The starting design is a 63-residue minibinder that lays one strand between two strands of its target, a phosphonate ABC transporter ATP-binding protein from Enterobacterales. Its two helices cover a largely hydrophobic surface alongside.

Target sequence: MGTPQDVSKLSGRALNAWRSQCGMIFQDFCLVPRLDVLTNVLLGRLSQTSTLKSLFKVFPDADRARAISLLEWMNMLPHALQRAENLSGGQMQRVAICRALMQNPGILLADEPVASLDPKNTQRIMNVLREISEQGISVMVNLHSVELVREYCTRVIGVAKGKIIFDDHPTQLNQDILHRLYGDEISQLH

Starting binder: MSEEEEEKEEEYRKLFLSLLERVDEQRKNKKKSDFVAVIGLSGDDDDDYELISNSFKFFRRLL

Modelled complex:
């Protein structure tokens, strides 16, 4: 029995410590529509209190160079000076990923990152997330599709009745575990 | 906020922190990053998918 506090009692301070280690991307992208792509990425360096009032601050050359490198890696550099509102959903998600990576996170969190994307952009975003995980940043995603999990992910954490019941490689998902996680719908999947 | 809502938020917090700790432990202890999918029971009554989604949304409010 040690002395560690139960995670159920973690305060805002403990959660703030996690905040500094995690970048997040979301289904709705959270880009500032009237700002260009490069500026949206640079905003990843600002504090949580960065309202639009902070937009006039000068970004260091190192941050600008990193943002350009990330955009080049995502094949988004040609769009750097375009307004975010003119991007497709897949392009917006790639910009959102660059913005999250500006924080140098150890863990990247993604809540249904491809739910609003067509199949081609879904594949592109899942490949990007896989590449990020191969570069030493753990990626944790909330997904519905067992097909995507098996194709892209290296680890699956299954939750049933509020408890973790599975934590292994996707190849270890058998029909019993899938039935416990998806119910009758899983009888139609391989 | 009602007592029921406070209990649900605590449940979201506990689950999400457990997930973070599991992923962070692997990353730090084995120096190996993973591409982790979190999946849950989707269904009729109290489904775990909704619990997982609300846990991500809760953490979003902290950022």

The binder's strand, residues 34 to 40, pairs through its backbone with target Val139 to Val141 on one side and Thr154 to Val159 on the other. All structures and outcomes here are computed, not measured. Each candidate is compared with the template, the best design so far.

Binder Glu9, in the first helix, has no steady contact with the target. What is the call on p.Glu9Gln: keep, cut, or indifferent?

Prediction: Indifferent; modelled binding is flat. Glutamine finds no partner either, so this charge seems dispensable. The template stays.

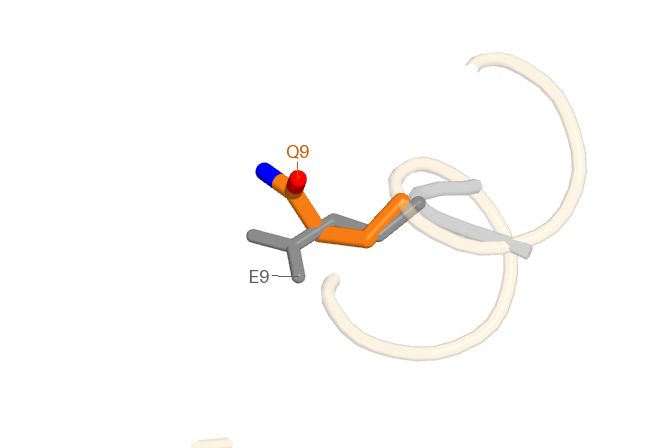
The p.Glu9Gln site, with the old side chain gray and the new one orange; target residues, blue in close-ups, are too distant to appear here. Dashes in these pictures mark polar contacts in a single prediction; the text counts only contacts that most of the models share.

Binder Glu10 rests against target Ser8, and binder Ile52 against target Asn142 and Val159. Is the interaction likely to be reinforced by p.Glu10Lys + p.Ile52Glu?

Prediction: No, it is expected to stay as is. Neither new side chain holds a steady contact, suggesting that the old ones contribute little. Neither substitution is retained.

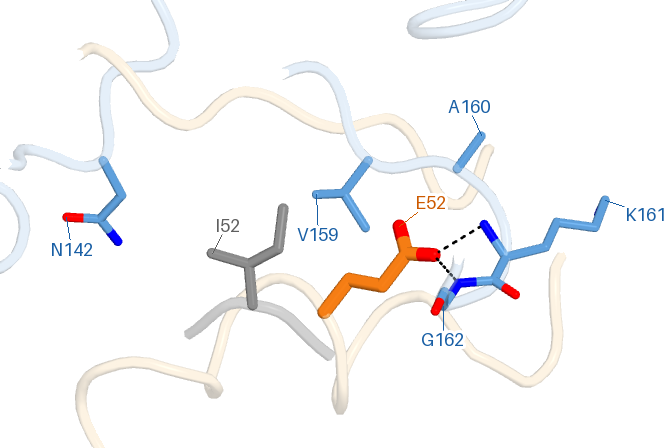
The p.Ile52Glu site beside target Asn142 and Val159 to Gly162.

Binder Arg13 and Leu62 both touch target Leu15, and the latter's backbone hydrogen-bonds to target Arg19. In which direction does p.Arg13Lys + p.Leu62Met shift affinity?

Prediction: Neither; computed affinity is about the same. These conservative replacements preserve charge, hydrophobicity and those contacts, while Lys13 also reaches target Ser11. The template is unchanged.

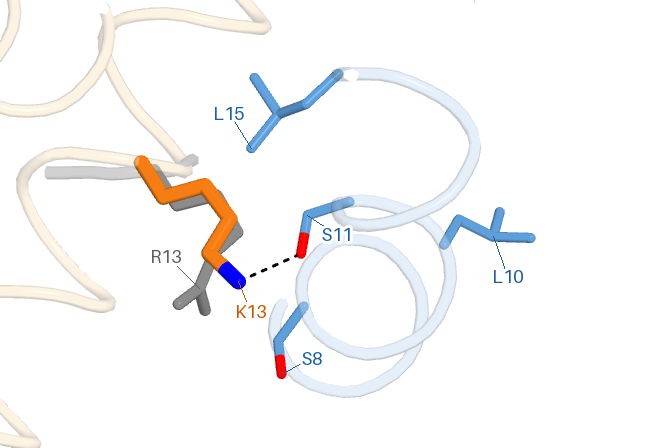
The p.Arg13Lys site with target Ser8, Leu10, Ser11 and Leu15.

Binder Lys14 leans on target Val7, while binder Ser42 shares a backbone hydrogen bond with target Leu181. Does p.Lys14Arg + p.Ser42Gly do anything to binding at all?

Prediction: Not really, it is neutral in the model. Arg14 has no steady partner and Gly42 only grazes target Leu181 and Tyr182, so the lost contacts look peripheral here. The pair is set aside.

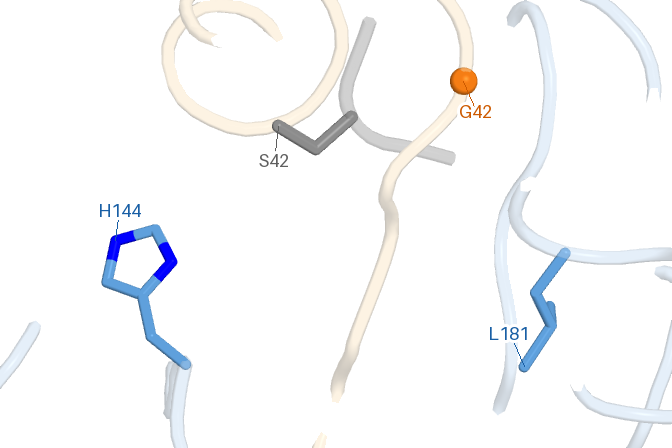
The p.Ser42Gly site near target His144 and Leu181.

Binder Asp34 forms a salt bridge with target Arg155 and a hydrogen bond with Thr154. Binder Leu41 touches target Leu181 and Tyr182, with backbone bonds to Val159 and Leu181. Keep, cut, or indifferent on p.Asp34Ser + p.Leu41Gln?

Prediction: Indifferent; predicted binding holds level, and the template stays. Of these interactions, only Gln41's contact with target Leu181 survives. Ser34 does preserve backbone bonds to target Ser138 and Val139, which may matter more than the charge.

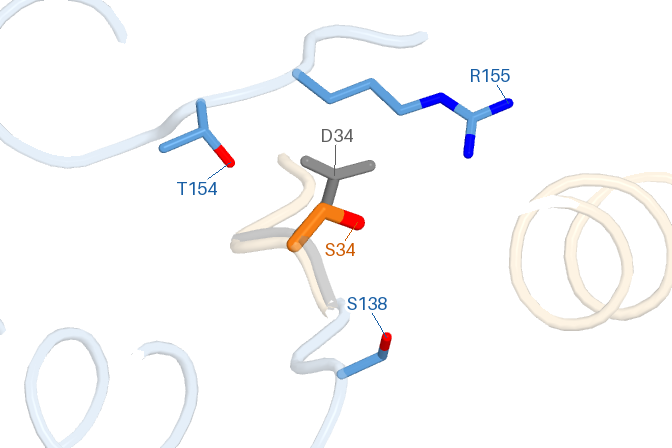
The p.Asp34Ser site with target Ser138, Thr154 and Arg155.

Binder Phe35 fills a pocket that includes target Met126, Leu129, Val141 and Tyr152. Binder Asp48 hydrogen-bonds to the backbone of target Lys161 and Gly162. Is p.Phe35Leu + p.Asp48Glu likely to reinforce the interaction?

Prediction: No, the model leaves it about as is. Leu35 loses target Met126 and Val141 but keeps the rest of the pocket, and Glu48 makes the same bonds as aspartate. Similar chemistry apparently suffices, though neither change is adopted.

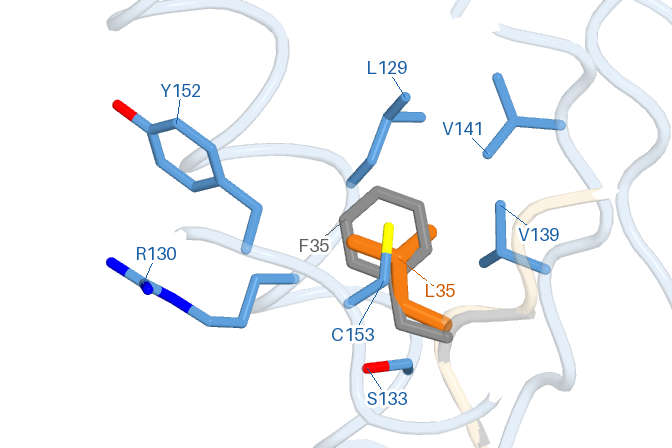
The p.Phe35Leu site among target Leu129, Arg130, Val139, Val141 and Tyr152.

Binder Gln26, late in the first helix, only brushes target Arg155. Which way does p.Gln26Thr move affinity?

Prediction: Upward; predicted affinity rises. Thr26 hydrogen-bonds to target Arg155, probably because the shorter side chain places its hydroxyl well to accept a bond from arginine. This becomes the template.

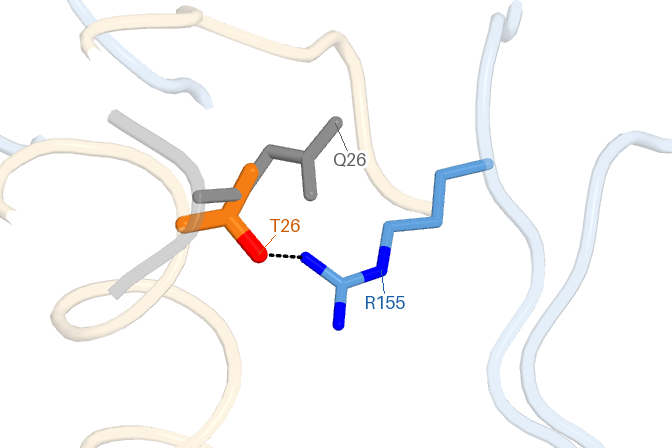
The p.Gln26Thr site beside target Arg155.

Binder Arg22 touches target Ile164 and forms a salt bridge with Asp167. Binder Ala37, mid-strand, pairs with the backbone of target Arg155 and Ile157. Does p.Arg22Val + p.Ala37Pro affect binding?

Prediction: Yes, it greatly weakens modelled binding and is dropped. Val22 trades its old partners for target Ile157, and Pro37 loses both backbone bonds. Proline lacks the amide hydrogen that strand pairing needs, making it the likelier cause, though neither substitution is tested alone.

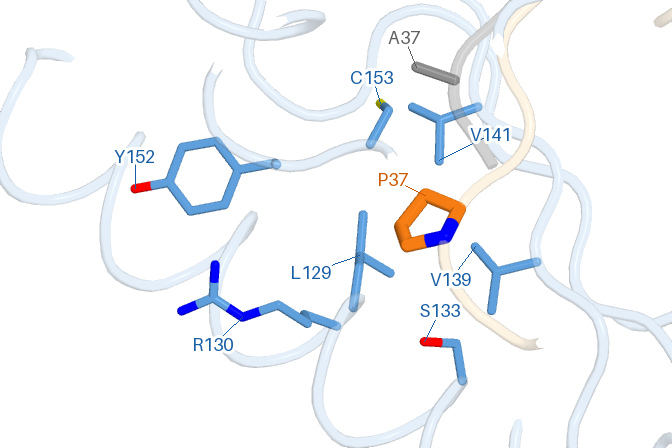
The p.Ala37Pro site, with the old binder overlaid on the new pose, near target Val139, Val141, Tyr152 and Cys153.

In the second helix, binder Ser53 hardly reaches target Asp111, Glu112 and Asn142. Binder Arg60 touches target Phe26 and forms a salt bridge with Asp28. Keep, cut, or indifferent on p.Ser53His + p.Arg60Gly?

Prediction: Keep; computed binding improves. His53 hydrogen-bonds to target Asp111 and Glu112, while Gly60 gives up the salt bridge. Histidine's longer reach into this acidic patch plausibly outweighs that loss, but the effects are not separated. Both join the template.

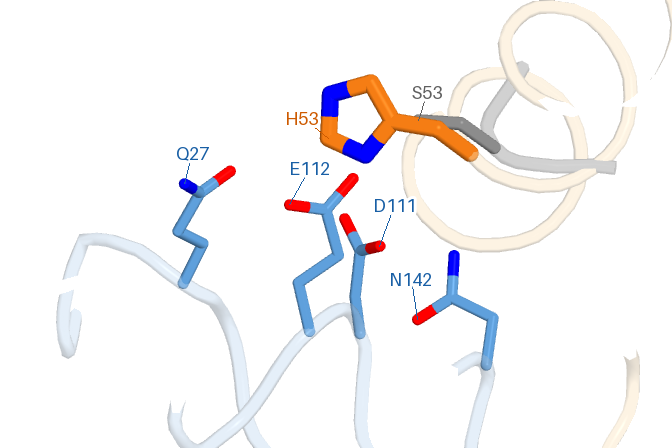
The p.Ser53His site with target Gln27, Asp111, Glu112 and Asn142.

Binder Asp34 still bonds to target Val139, Thr154 and Arg155. Is the interaction likely to be reinforced by p.Asp34Glu?

Prediction: No, little change is expected, and aspartate stays. Glu34 keeps the salt bridge and backbone pairing but loses the bond to target Thr154. As with serine, the side chain seems secondary.

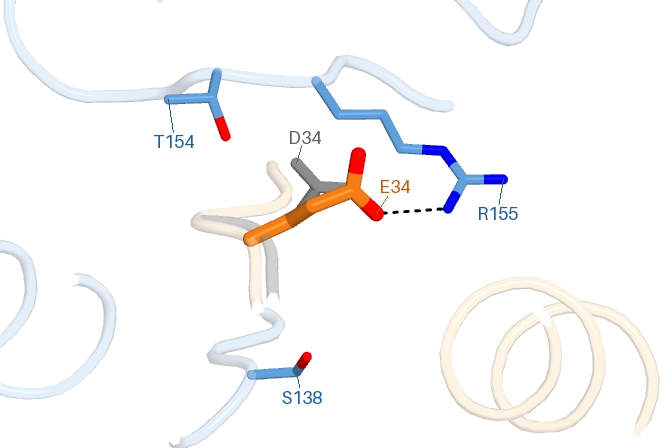
The p.Asp34Glu site with target Ser138, Thr154 and Arg155.

Binder Asp24 lies against target Trp18 and Ile107. Binder Asp48 touches target Ala160 and bonds to the Lys161 backbone. In which direction does p.Asp24Ser + p.Asp48His shift affinity?

Prediction: Downward; predicted affinity drops, so both aspartates stay. Ser24 keeps only target Trp18, and His48 has no steady contact. Since glutamate is tolerated at 48, that target loop may prefer a carboxylate, although Ser24 could share the blame.

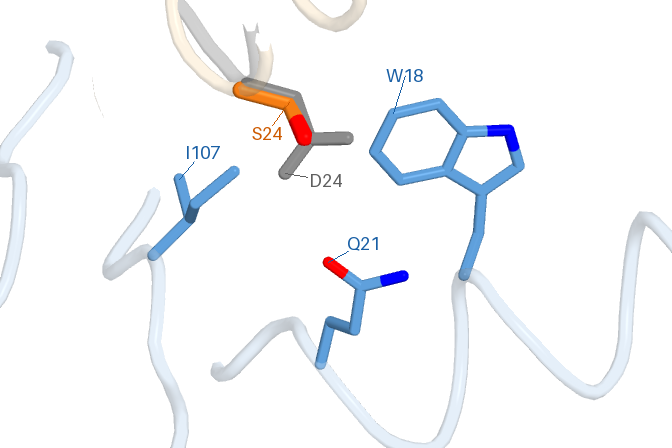
The p.Asp24Ser site near target Trp18, Gln21 and Ile107.

Binder Ser33, just before the strand, hydrogen-bonds to the backbone of target Ser133 and nestles against Gly136 to Ser138. Binder Arg61 skims target Phe26. Does p.Ser33Leu + p.Arg61Leu do anything to binding?

Prediction: Yes, it weakens computed binding and is discarded. Leu33 touches target Glu134 and Gly136 without the hydrogen bond, and Leu61 has no steady partner. Losing a small polar residue at 33 is a plausible cause, though not an isolated one.

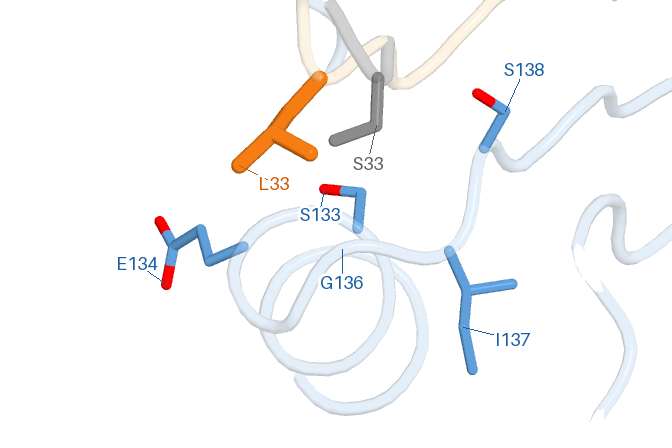
The p.Ser33Leu site with target Ser133, Glu134 and Gly136 to Ser138.

In the current template, binder Lys14 has no steady target contact. What is the call on p.Lys14Arg alone: keep, cut, or indifferent?

Prediction: Cut; modelled binding worsens sharply. Arg14 also lacks a partner, yet the pose shifts, and binder Leu15 and Leu19 lose hydrophobic contacts. The same substitution is neutral alongside p.Ser42Gly on the starting design, and local contacts do not explain the difference.

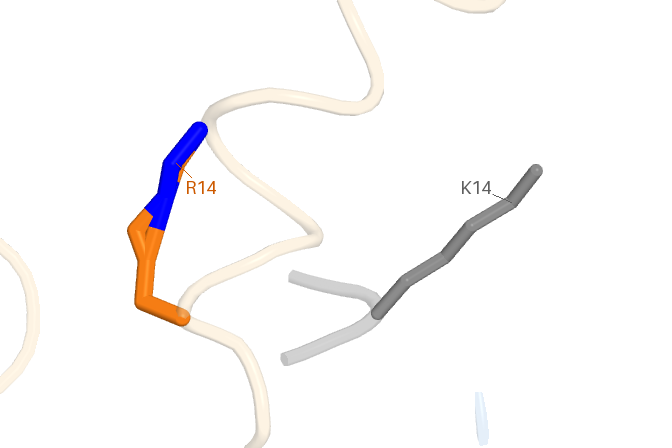
The p.Lys14Arg site, with the old binder overlaid on the new pose and no target residue near enough to draw.

Binder Leu15 sits against target Val159. Is p.Leu15Arg likely to reinforce the interaction?

Prediction: No, it is predicted to be severely undermined. Arg15 leaves target Val159 and hydrogen-bonds to the backbone of target Gly162. One bond probably cannot pay for putting a charge at a hydrophobic contact. Leucine stays.

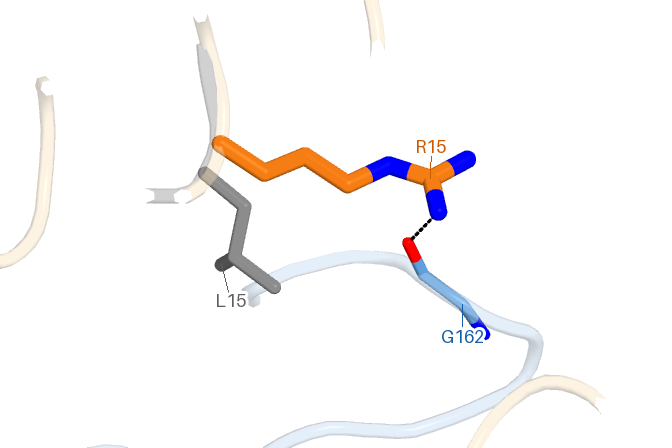
The p.Leu15Arg site beside target Gly162, with the old binder overlaid on the new pose.

Binder Phe16 touches target Leu109, while binder Asp44, in a loop, has no steady partner. Which way does p.Phe16Met + p.Asp44Leu move affinity?

Prediction: Upward; computed affinity rises, and both enter the template. Met16 only grazes target Leu15 and Leu109, and Leu44 remains unengaged, so their own contacts do not explain the gain. Binder Glu10 and Arg13 gain hydrogen bonds to target Ser11, perhaps because the first helix settles differently.

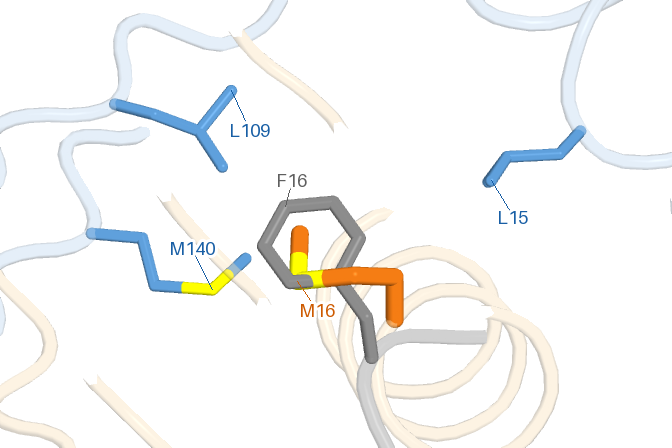
The p.Phe16Met site with target Leu15, Leu109 and Met140.

Binder Gly40, at the end of the strand, lightly touches target Val159. Does p.Gly40Pro change binding at all?

Prediction: Not really, the modelled effect is neutral, and glycine stays. Pro40 makes the same faint contact. Unlike position 37, this one has no backbone bonds to the target to lose, which may explain the tolerance.

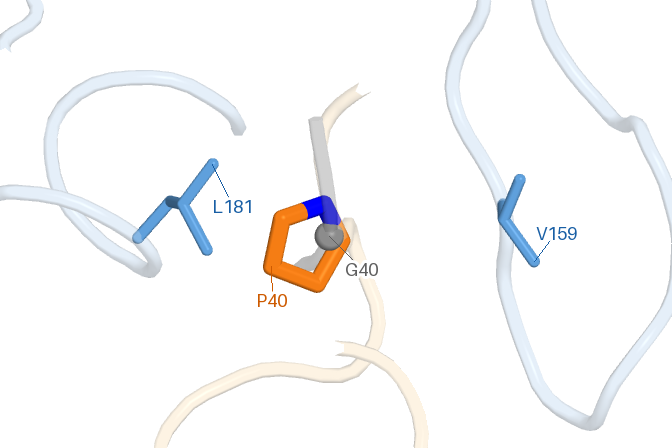
The p.Gly40Pro site near target Val159 and Leu181.

The best design carries p.Phe16Met + p.Gln26Thr + p.Asp44Leu + p.Ser53His + p.Arg60Gly. Its predicted binding is far better than the starting design's, and its interface is modelled with confidence.

Final binder: MSEEEEEKEEEYRKLMLSLLERVDETRKNKKKSDFVAVIGLSGLDDDDYELIHNSFKFFGRLL

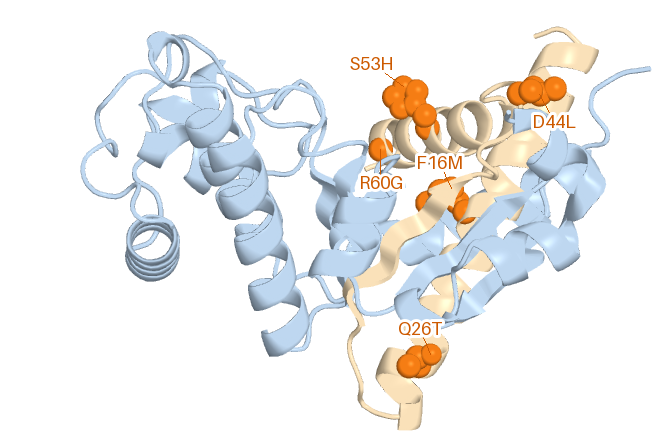
The final complex, with the target pale blue, the binder pale orange and side chains that differ from the start as orange spheres.

The predictions favor a binder whose strand pairs with the target on both sides, with hydrophobic side chains from 35 to 39 and phenylalanine or leucine at 35. Binder Leu19, Leu20, Phe56 and Phe59 cover the neighboring hydrophobic surface, though none is varied here. Around that core, the favored polar residues are Thr26 facing target Arg155, His53 facing target Asp111, Ser33 by the target backbone, and an acid at 48 by target Lys161. Met16 and Leu44 are favored as a pair, as are His53 and Gly60.

The predictions argue against arginine at binder position 15 and, in the later template, at 14. Paired substitutions also cast doubt on proline at 37, leucine at 33 and histidine at 48. The salt bridges at 34 and 60 appear negotiable, so backbone pairing and hydrophobic packing are the features to protect first.